The starting design is a 65-residue minibinder with a strand and two helices, and it has no reliably predicted position on its target, a GntR-family transcriptional regulator from Bacillota.

Target sequence: MIVTIDFNSDEAIYIQLRNQIILGIATSEIREGDNLPSVRELAENIGINMHTVNKAYTILKQEGFVKLDRRRGAVIALDYDKIAAIAELKSQMRVILAQAICKDISCEEIHELMDSIMREFSSDSR

Starting design: GSSSSGWFRVREVGTPLARYRQLIASEAELDYIDPSKLDDPEALRDYEQRKAYREAAEAELAALE

Predicted structure:
Amino acid sequence: MIVTIDFNSDEAIYIQLRNQIILGIATSEIREGDNLPSVRELAENIGINMHTVNKAYTILKQEGFVKLDRRRGAVIALDYDKIAAIAELKSQMRVILAQAICKDISCEEIHELMDSIMREFSSDSR
Amino acid sequence: GSSSSGWFRVREVGTPLARYRQLIASEAELDYIDPSKLDDPEALRDYEQRKAYREAAEAELAALE
């Protein structure tokens, strides 16, 4: 799995790291049961403070993507409430879609974009 | 080679200048922490490590600007 950190972005590094891990799960580059690198190892590889990596891992645990285990470290584990997850997704999508509408992005263009992104997450043709 | 320890690789985008600016910004909250009020030894160690990383980044940024 390749994690891309954009130091030119206004997005906080821990958010970028969290997003890249979720994308890795969605694209099957990492799977449930896989270990993430230790906080120290990942911090050294990126060249950032361990606090920043720990912040990302803590958020991933809170959001139901990771379990933190004293013996095993951080492990990919999907533990979430689907009803709550759908509600949160809808809340976030409302603002994203409003921005798109304000910029004259059509419903058809949005669906095509969504389909294209979802194809990135499919490891098999179905 | 494409070998990496553990299946996990990092790619960075941005200049050294952008890197150090982002590292400094990520630790801005340290200005609002009073280390004398940190009773937990791990919390104090974390604070000291974060401060040292930020100070190193500030020095590197100053050398580039």

All structures and changes in binding described here are computed from modelled interfaces, and none is measured. Each trial mutates the parent sequence, meaning the leading design at that point, and is compared with it.

## Trial 1: Y53F

Y53F comes out ahead in the prediction. The design with Tyr53 has no dependable placement, whereas the variant docks with Phe53, in the binder's second helix, against target loop residues Ile48 and Asn49. The mutation removes only a hydroxyl, so this site probably suits a nonpolar ring better than one carrying a group that needs water or a hydrogen-bond partner. The variant becomes the parent sequence.

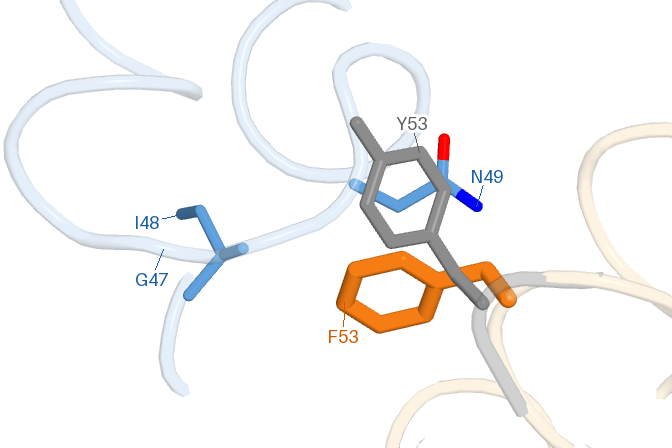
Y53F beside target Gly47, Ile48 and Asn49, with the old side chain in gray, the new one in orange and target residues in blue. Each close-up shows one of several predicted models, with close polar atoms joined by dashes; the text follows the consensus of the predictions, so the two can differ.

## Trial 2: E12V/V13T/E27L

E12V/V13T/E27L also comes out ahead and is carried forward. In the binder's strand, Val12 keeps the contact Glu12 makes with target Phe7 and adds Ile46, a sensible nonpolar pairing. Thr13 preserves the backbone hydrogen bonds to target Ile5 and Phe7, and forms a hydrogen bond with Asp6, which valine only rests against. In the first helix, Leu27 trades a hydrogen bond to target Asn49 for packing.

Elsewhere, binder Thr15 and Gln22 gain hydrogen bonds to target Asn8 and the Ser9 backbone, respectively. Binder Trp7 leaves target Asn35 and Leu36, and Phe8 leaves Leu42. The gain cannot be assigned to any one mutation.

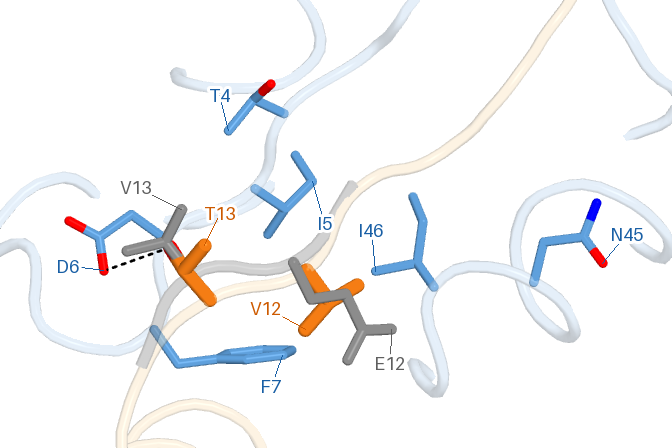
V13T and E12V with target Thr4, Ile5, Asp6, Phe7, Asn45 and Ile46.

## Trial 3: L23Y

L23Y falls far behind in the prediction and is discarded. Leu23, in the binder's first helix, lies against target Ile48, but with tyrosine the model no longer settles on a binding mode. The larger ring and its hydroxyl may fit poorly into a site that accommodates leucine.

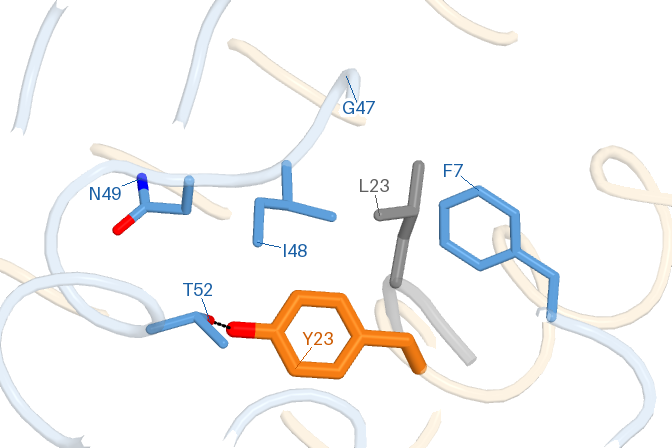
L23Y with target Phe7, Gly47, Ile48, Asn49 and Thr52.

## Trial 4: S4Q/G14A

With S4Q/G14A, the design comes out far behind, and the parent sequence stands. Both positions are in binder loops: Ser4 grazes target Asn35, and Gly14 brushes Asp6, Phe7 and Asn8. Such light contacts do not explain why the variant's placement becomes uncertain. The loop after the strand may need a backbone shape that glycine allows, but G14A is not tested alone.

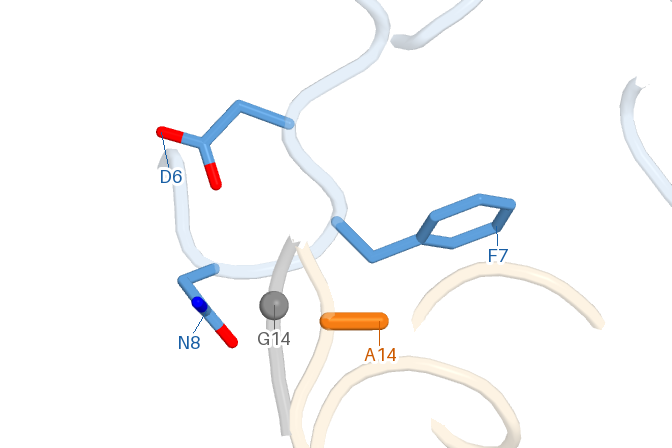
G14A next to target Asp6, Phe7 and Asn8.

## Trial 5: F8R/V10A/L27N

The prediction puts F8R/V10A/L27N far behind, so it is dropped. In the parent's strand, Phe8 covers target Met1, Val3, Ile30, Leu36 and Pro37, and Val10 meets Asn45 and Ile46. Leu27, in the first helix, rests on target Asn49. The variant has no dependable docking. Placing a charge on a hydrophobic patch, shortening valine and making position 27 polar could each contribute.

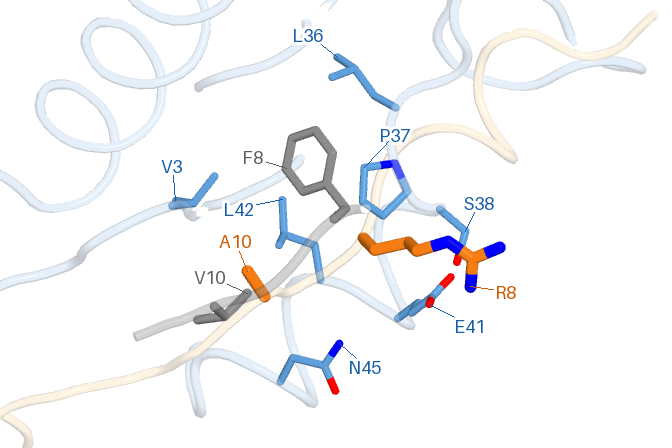
F8R and V10A, overlaid on the earlier design's pose, with target Val3, Leu36, Pro37, Leu42 and Asn45.

## Trial 6: F8I/L23P

F8I/L23P ends up far behind and is not kept. It replaces the strand's Phe8, on the target patch around Leu36, and the first helix's Leu23, on target Ile48, and the complex loses its defined arrangement. Isoleucine is hydrophobic but lacks the ring's broad face, while proline tends to disrupt a helix. Either could be responsible.

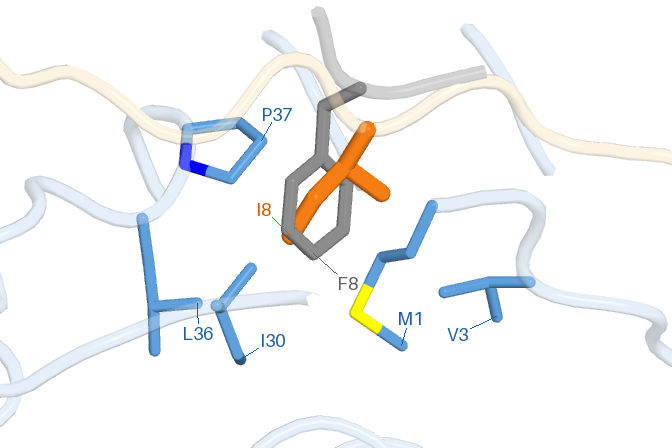
F8I with target Met1, Val3, Ile30, Leu36 and Pro37.

## Trial 7: F8Y/R19F/R50L

F8Y/R19F/R50L likewise comes out far behind and is set aside. In the parent, Arg19 of the first helix lies on target Phe7 and hydrogen-bonds to the Gly47 backbone, while Arg50 of the second helix touches and hydrogen-bonds to target His51. Neither replacement side chain can form those bonds, and Tyr8 brings a hydroxyl to the nonpolar patch under Phe8. The variant cannot be placed reliably, and the three effects cannot be separated.

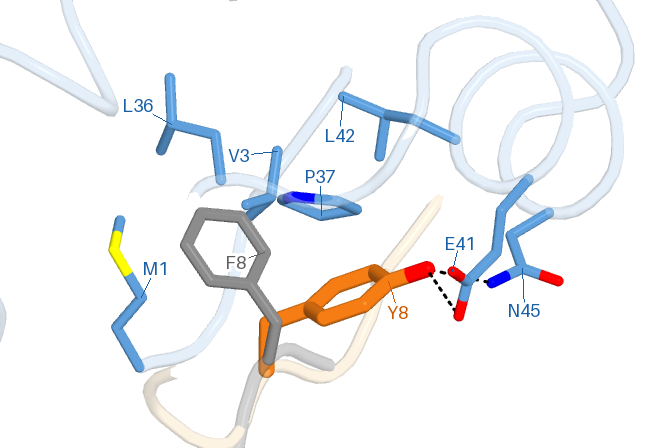
F8Y with target Met1, Val3, Leu36, Pro37, Glu41, Leu42 and Asn45.

## Trial 8: R19K

R19K alone leaves the design far behind in the prediction, and arginine stays. Lysine keeps the positive charge in the first helix, yet no clear binding mode remains. Charge is therefore unlikely to be enough. Arginine's longer reach and flat guanidinium group may be what let it both lie on target Phe7 and bond to the Gly47 backbone.

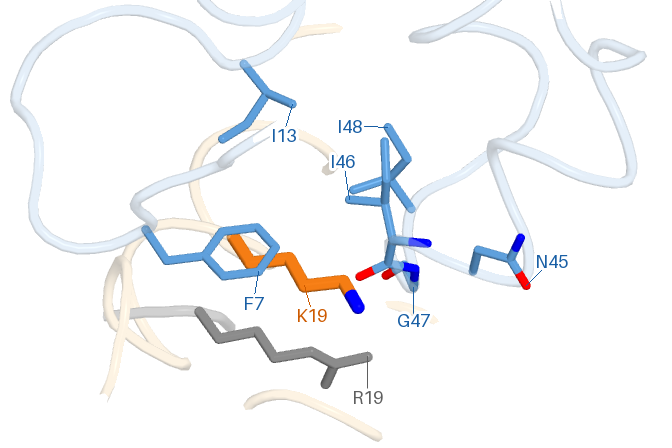
R19K, overlaid on the earlier design's pose, with target Phe7, Ile13, Ile46, Gly47 and Ile48.

## Trial 9: S5Y/F8I/V10S

S5Y/F8I/V10S trails the parent sequence by a wide margin and is discarded. Binder Ser5 is a loop residue with no persistent target contact. The strand mutations remove the Phe8 ring from its hydrophobic patch and put a small polar residue where Val10 meets target Asn45 and Ile46. Reduced nonpolar packing is a plausible, though unisolated, reason that the docking becomes uncertain.

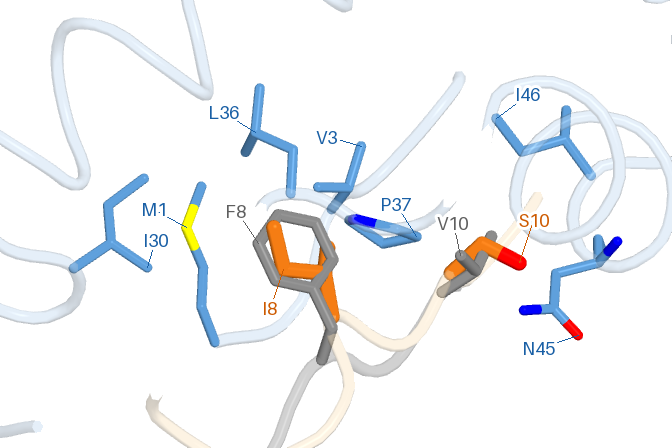
F8I and V10S with target Met1, Val3, Ile30, Leu36, Pro37, Asn45 and Ile46.

## Trial 10: R50A/E65Q

R50A/E65Q comes out ahead in the prediction and becomes the parent sequence. Ala50, in the second helix, gives up arginine's hydrogen bond and packing with target His51 and only skims Asn49. Position 65, at the binder's C-terminus, makes no lasting target contact before or after. The new contacts lie in the first helix, where Leu23 reaches target Phe7 and Ser26 touches and hydrogen-bonds to target Thr52. That helix may be seating better, and the Arg50 bond appears dispensable.

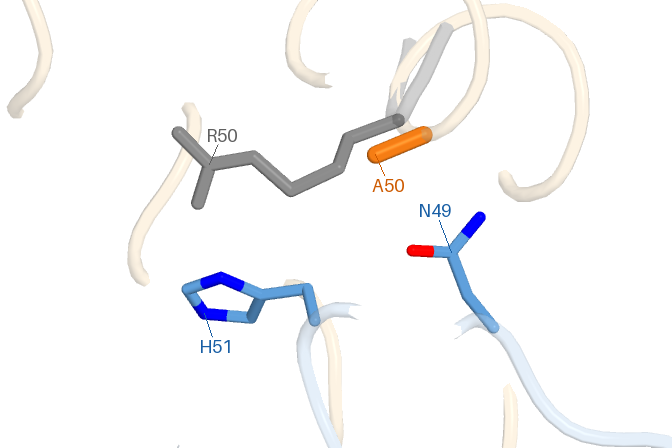
R50A near target Asn49 and His51.

## Trial 11: T13K/F53A

The model places T13K/F53A far behind, and it is not retained. Lysine replaces the strand threonine that hydrogen-bonds to target Asp6, and alanine removes the second helix's ring from target Ile48 and Asn49. Although lysine could in principle pair with Asp6, the variant finds no settled position. Losing Phe53 is a plausible cause given trial 1, but threonine's short, strand-favoring side chain may matter too.

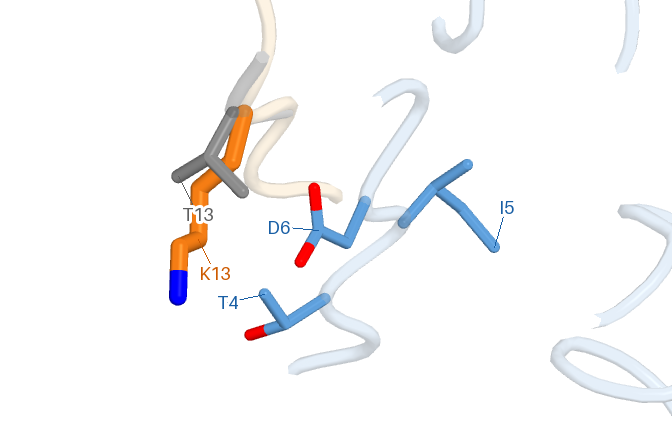
T13K with target Thr4, Ile5 and Asp6.

## Trial 12: F8M/L23N/S26Q

F8M/L23N/S26Q comes out far behind and is dropped, although it still docks. In the strand, Met8 keeps target Val3 and Pro37 but loses Met1, Ile30 and Leu36, as binder Trp7 picks up Met1 and Ile30. In the first helix, Asn23 stays on target Ile48 and bonds to the Gly47 backbone but leaves Phe7. Gln26 touches target Ile13 and Thr52 without serine's hydrogen bond, and binder Gln22 loses its bond to the target Glu11 backbone. The new contacts apparently do not compensate for those lost.

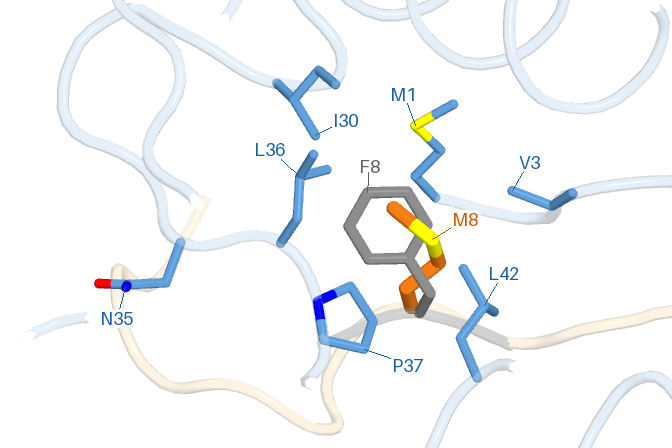
F8M with target Met1, Val3, Ile30, Leu36, Pro37 and Leu42.

## Trial 13: S26A

S26A lands far behind in the prediction, so the parent sequence is unchanged. Ser26, in the first helix, touches and hydrogen-bonds to target Thr52. Alanine lacks the hydroxyl, and the variant's placement is unresolved. The bond may help hold the helix in this particular sequence, which need not make it a general requirement.

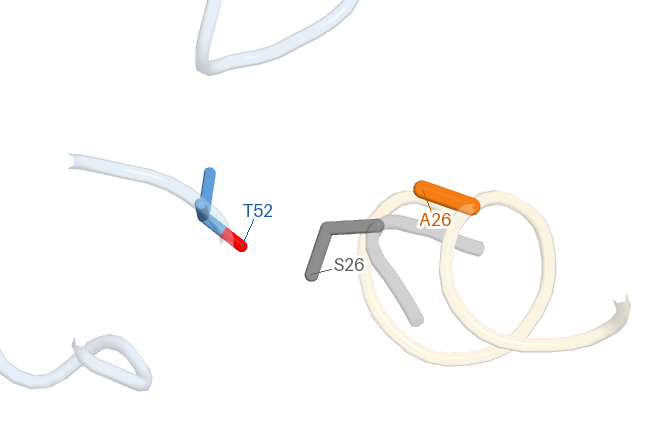
S26A, overlaid on the earlier design's pose, beside target Thr52.

## Trial 14: L23W/E29I

L23W/E29I also finishes far behind and is discarded. Both positions are in the first helix. Tryptophan is much bulkier than the leucine lying against target Phe7 and Ile48, and isoleucine can reproduce neither Glu29's hydrogen bond to target His51 nor its salt bridge with Lys55. Crowding, loss of the charge pair or both could explain why no reliable complex emerges.

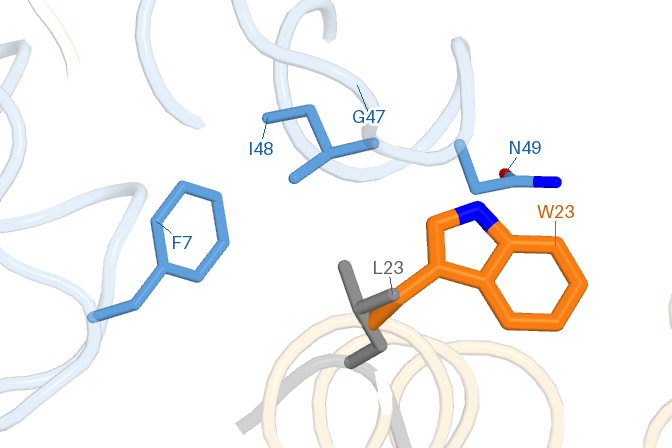
L23W with target Phe7, Gly47, Ile48 and Asn49.

## Trial 15: S26A/Q49D

S26A/Q49D comes out ahead in the prediction and is carried forward. Ala26 loses the hydrogen bond to target Thr52 and only lightly meets His51 and Thr52. In the second helix, Gln49 grazes target Asn49 and Met50, and Asp49 grazes only Asn49. Binder Trp7 gains target Met1 and Ile30, Glu29 gains packing with His51, and Phe8 leaves Ile30.

The only difference from trial 13 is Q49D, which therefore accounts for the reversal in the Ala26 background, although its sparse contacts do not explain how. The hydrogen bond from position 26 is evidently not essential.

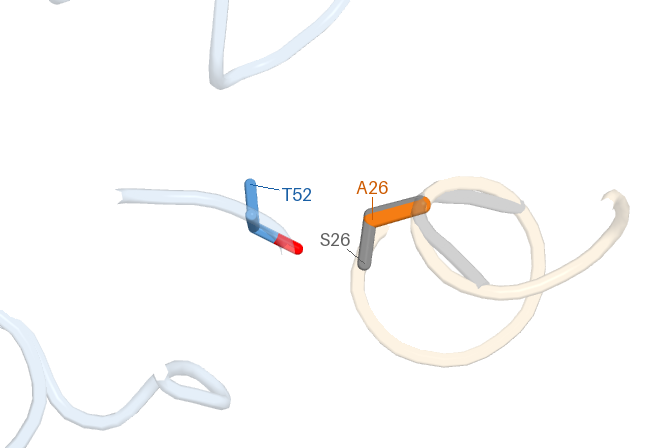
S26A beside target Thr52.

## Trial 16: R19Y/E29N/F53R

R19Y/E29N/F53R drops far behind the new parent sequence and is not kept. In the first helix, it removes the arginine that bridges target Phe7 and Gly47 and the charge that pairs with target Lys55. In the second, it puts a charged side chain where Phe53 meets target Ile48 and Asn49. Any of these could underlie the loss of a defined binding mode.

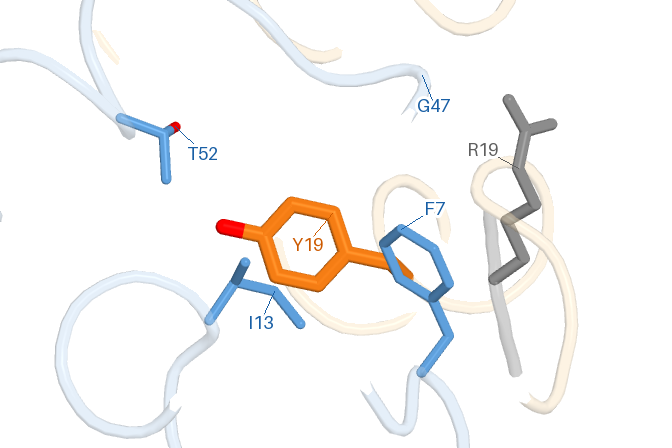
R19Y with target Phe7, Ile13, Gly47 and Thr52.

## Trial 17: A18I/L27Q

For A18I/L27Q, the prediction is again far behind, and the parent sequence stands. In the first helix, Ala18 sits against target Phe7 and Asn8, and Leu27 against target Asn49 and His51. The variant has no trustworthy placement. Branched isoleucine may crowd the target loop, or glutamine may pack less well than leucine.

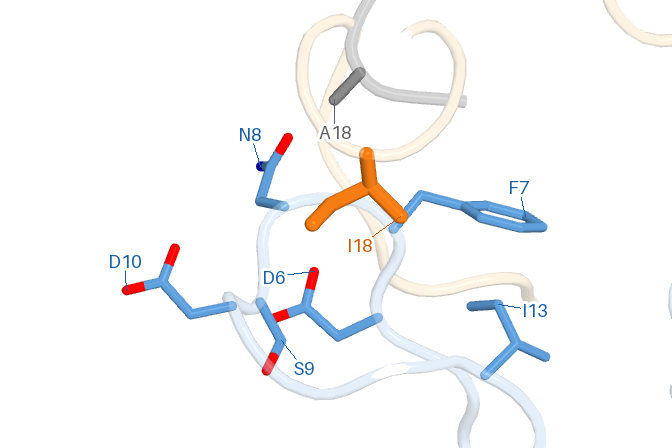
A18I, overlaid on the earlier design's pose, with target Asp6, Phe7, Asn8, Ser9, Asp10 and Ile13.

## Trial 18: W7K/E29D

W7K/E29D comes out ahead and becomes the parent sequence. In the loop before the strand, Lys7 keeps the backbone hydrogen bond to target Met1 and exchanges tryptophan's packing with Met1, Ile30 and Asn35 for contact and a salt bridge with Asp34. Asp29, though shorter than glutamate, preserves the first helix's interactions with target His51 and Lys55. Binder Phe8 regains target Ile30 while leaving Val3, and Leu30 reaches target His51. The new charge pair is a plausible contributor, but neither mutation is tested alone.

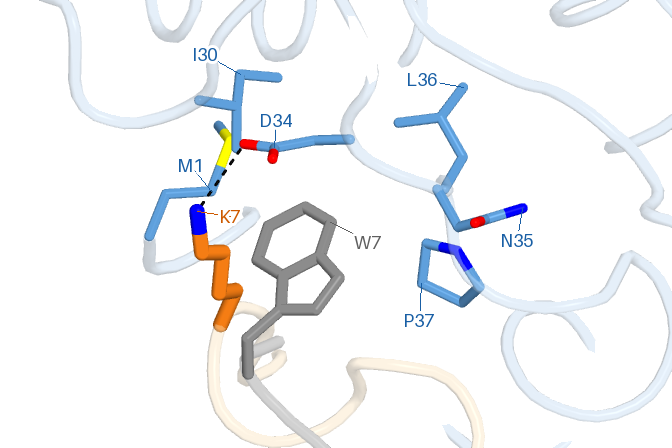
W7K with target Met1, Ile30, Asp34, Asn35, Leu36 and Pro37.

## Trial 19: K7W/T13V

K7W/T13V comes out far behind in the prediction and is discarded. It removes the loop charge that pairs with target Asp34 and the strand hydroxyl that bonds to target Asp6, and the docking becomes uncertain. Trp7 and Val13 coexist in the docked design from trial 1, so their cost seems to depend on the surrounding sequence.

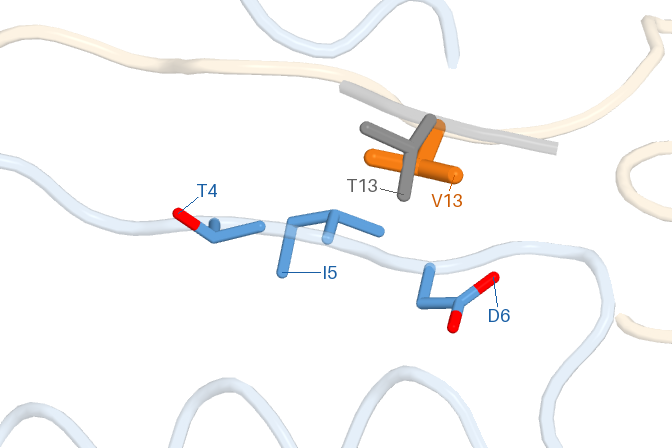
T13V with target Thr4, Ile5 and Asp6.

## The final design and what the target favors

The design from trial 18 is the overall best. It comes out far ahead of the start in the prediction, has a confidently modelled interface, and carries W7K/E12V/V13T/S26A/E27L/E29D/Q49D/R50A/Y53F/E65Q.

Final design: GSSSSGKFRVRVTGTPLARYRQLIAALADLDYIDPSKLDDPEALRDYEDAKAFREAAEAELAALQ

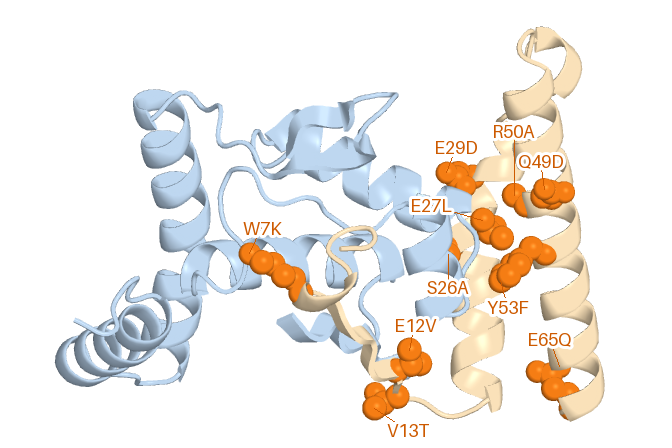
The whole final complex, with the target in pale blue, the binder in pale orange and side chains that differ from the start as orange spheres.

The predictions favor a binder that pairs with the target's N-terminal strand, here through the backbones of Lys7, Arg9, Arg11 and Thr13. Nonpolar side chains support this pairing: Phe8 on target Met1, Ile30, Leu36 and Pro37, Val10 on Asn45 and Ile46, and Val12 on Phe7 and Ile46.

In the helices, single mutations give the clearest support to arginine at 19, against target Phe7, leucine at 23, against Phe7 and Ile48, and phenylalanine at 53, against Ile48 and Asn49. The favored design also has small residues at 18 and 26, with Ala26 helpfully accompanied by Asp49. Binder Gln22 bonds to the backbone of target Ser9 and Glu11, and Leu27 and Leu30 lie against target His51.

Complementary polar groups complete the modelled interface, though their individual contributions are not isolated: a positive charge at 7 for target Asp34, a hydroxyl at 13 for Asp6, and an acid at 29 for His51 and Lys55.

The predictions argue against lysine at 19, tyrosine at 23 or 53, and alanine at 26 while Gln49 remains. On the weaker evidence of combined mutations, they also disfavor replacing Phe8 or Gly14, shrinking Val10, enlarging Ala18, returning to a polar residue at 27 and neutralizing position 29.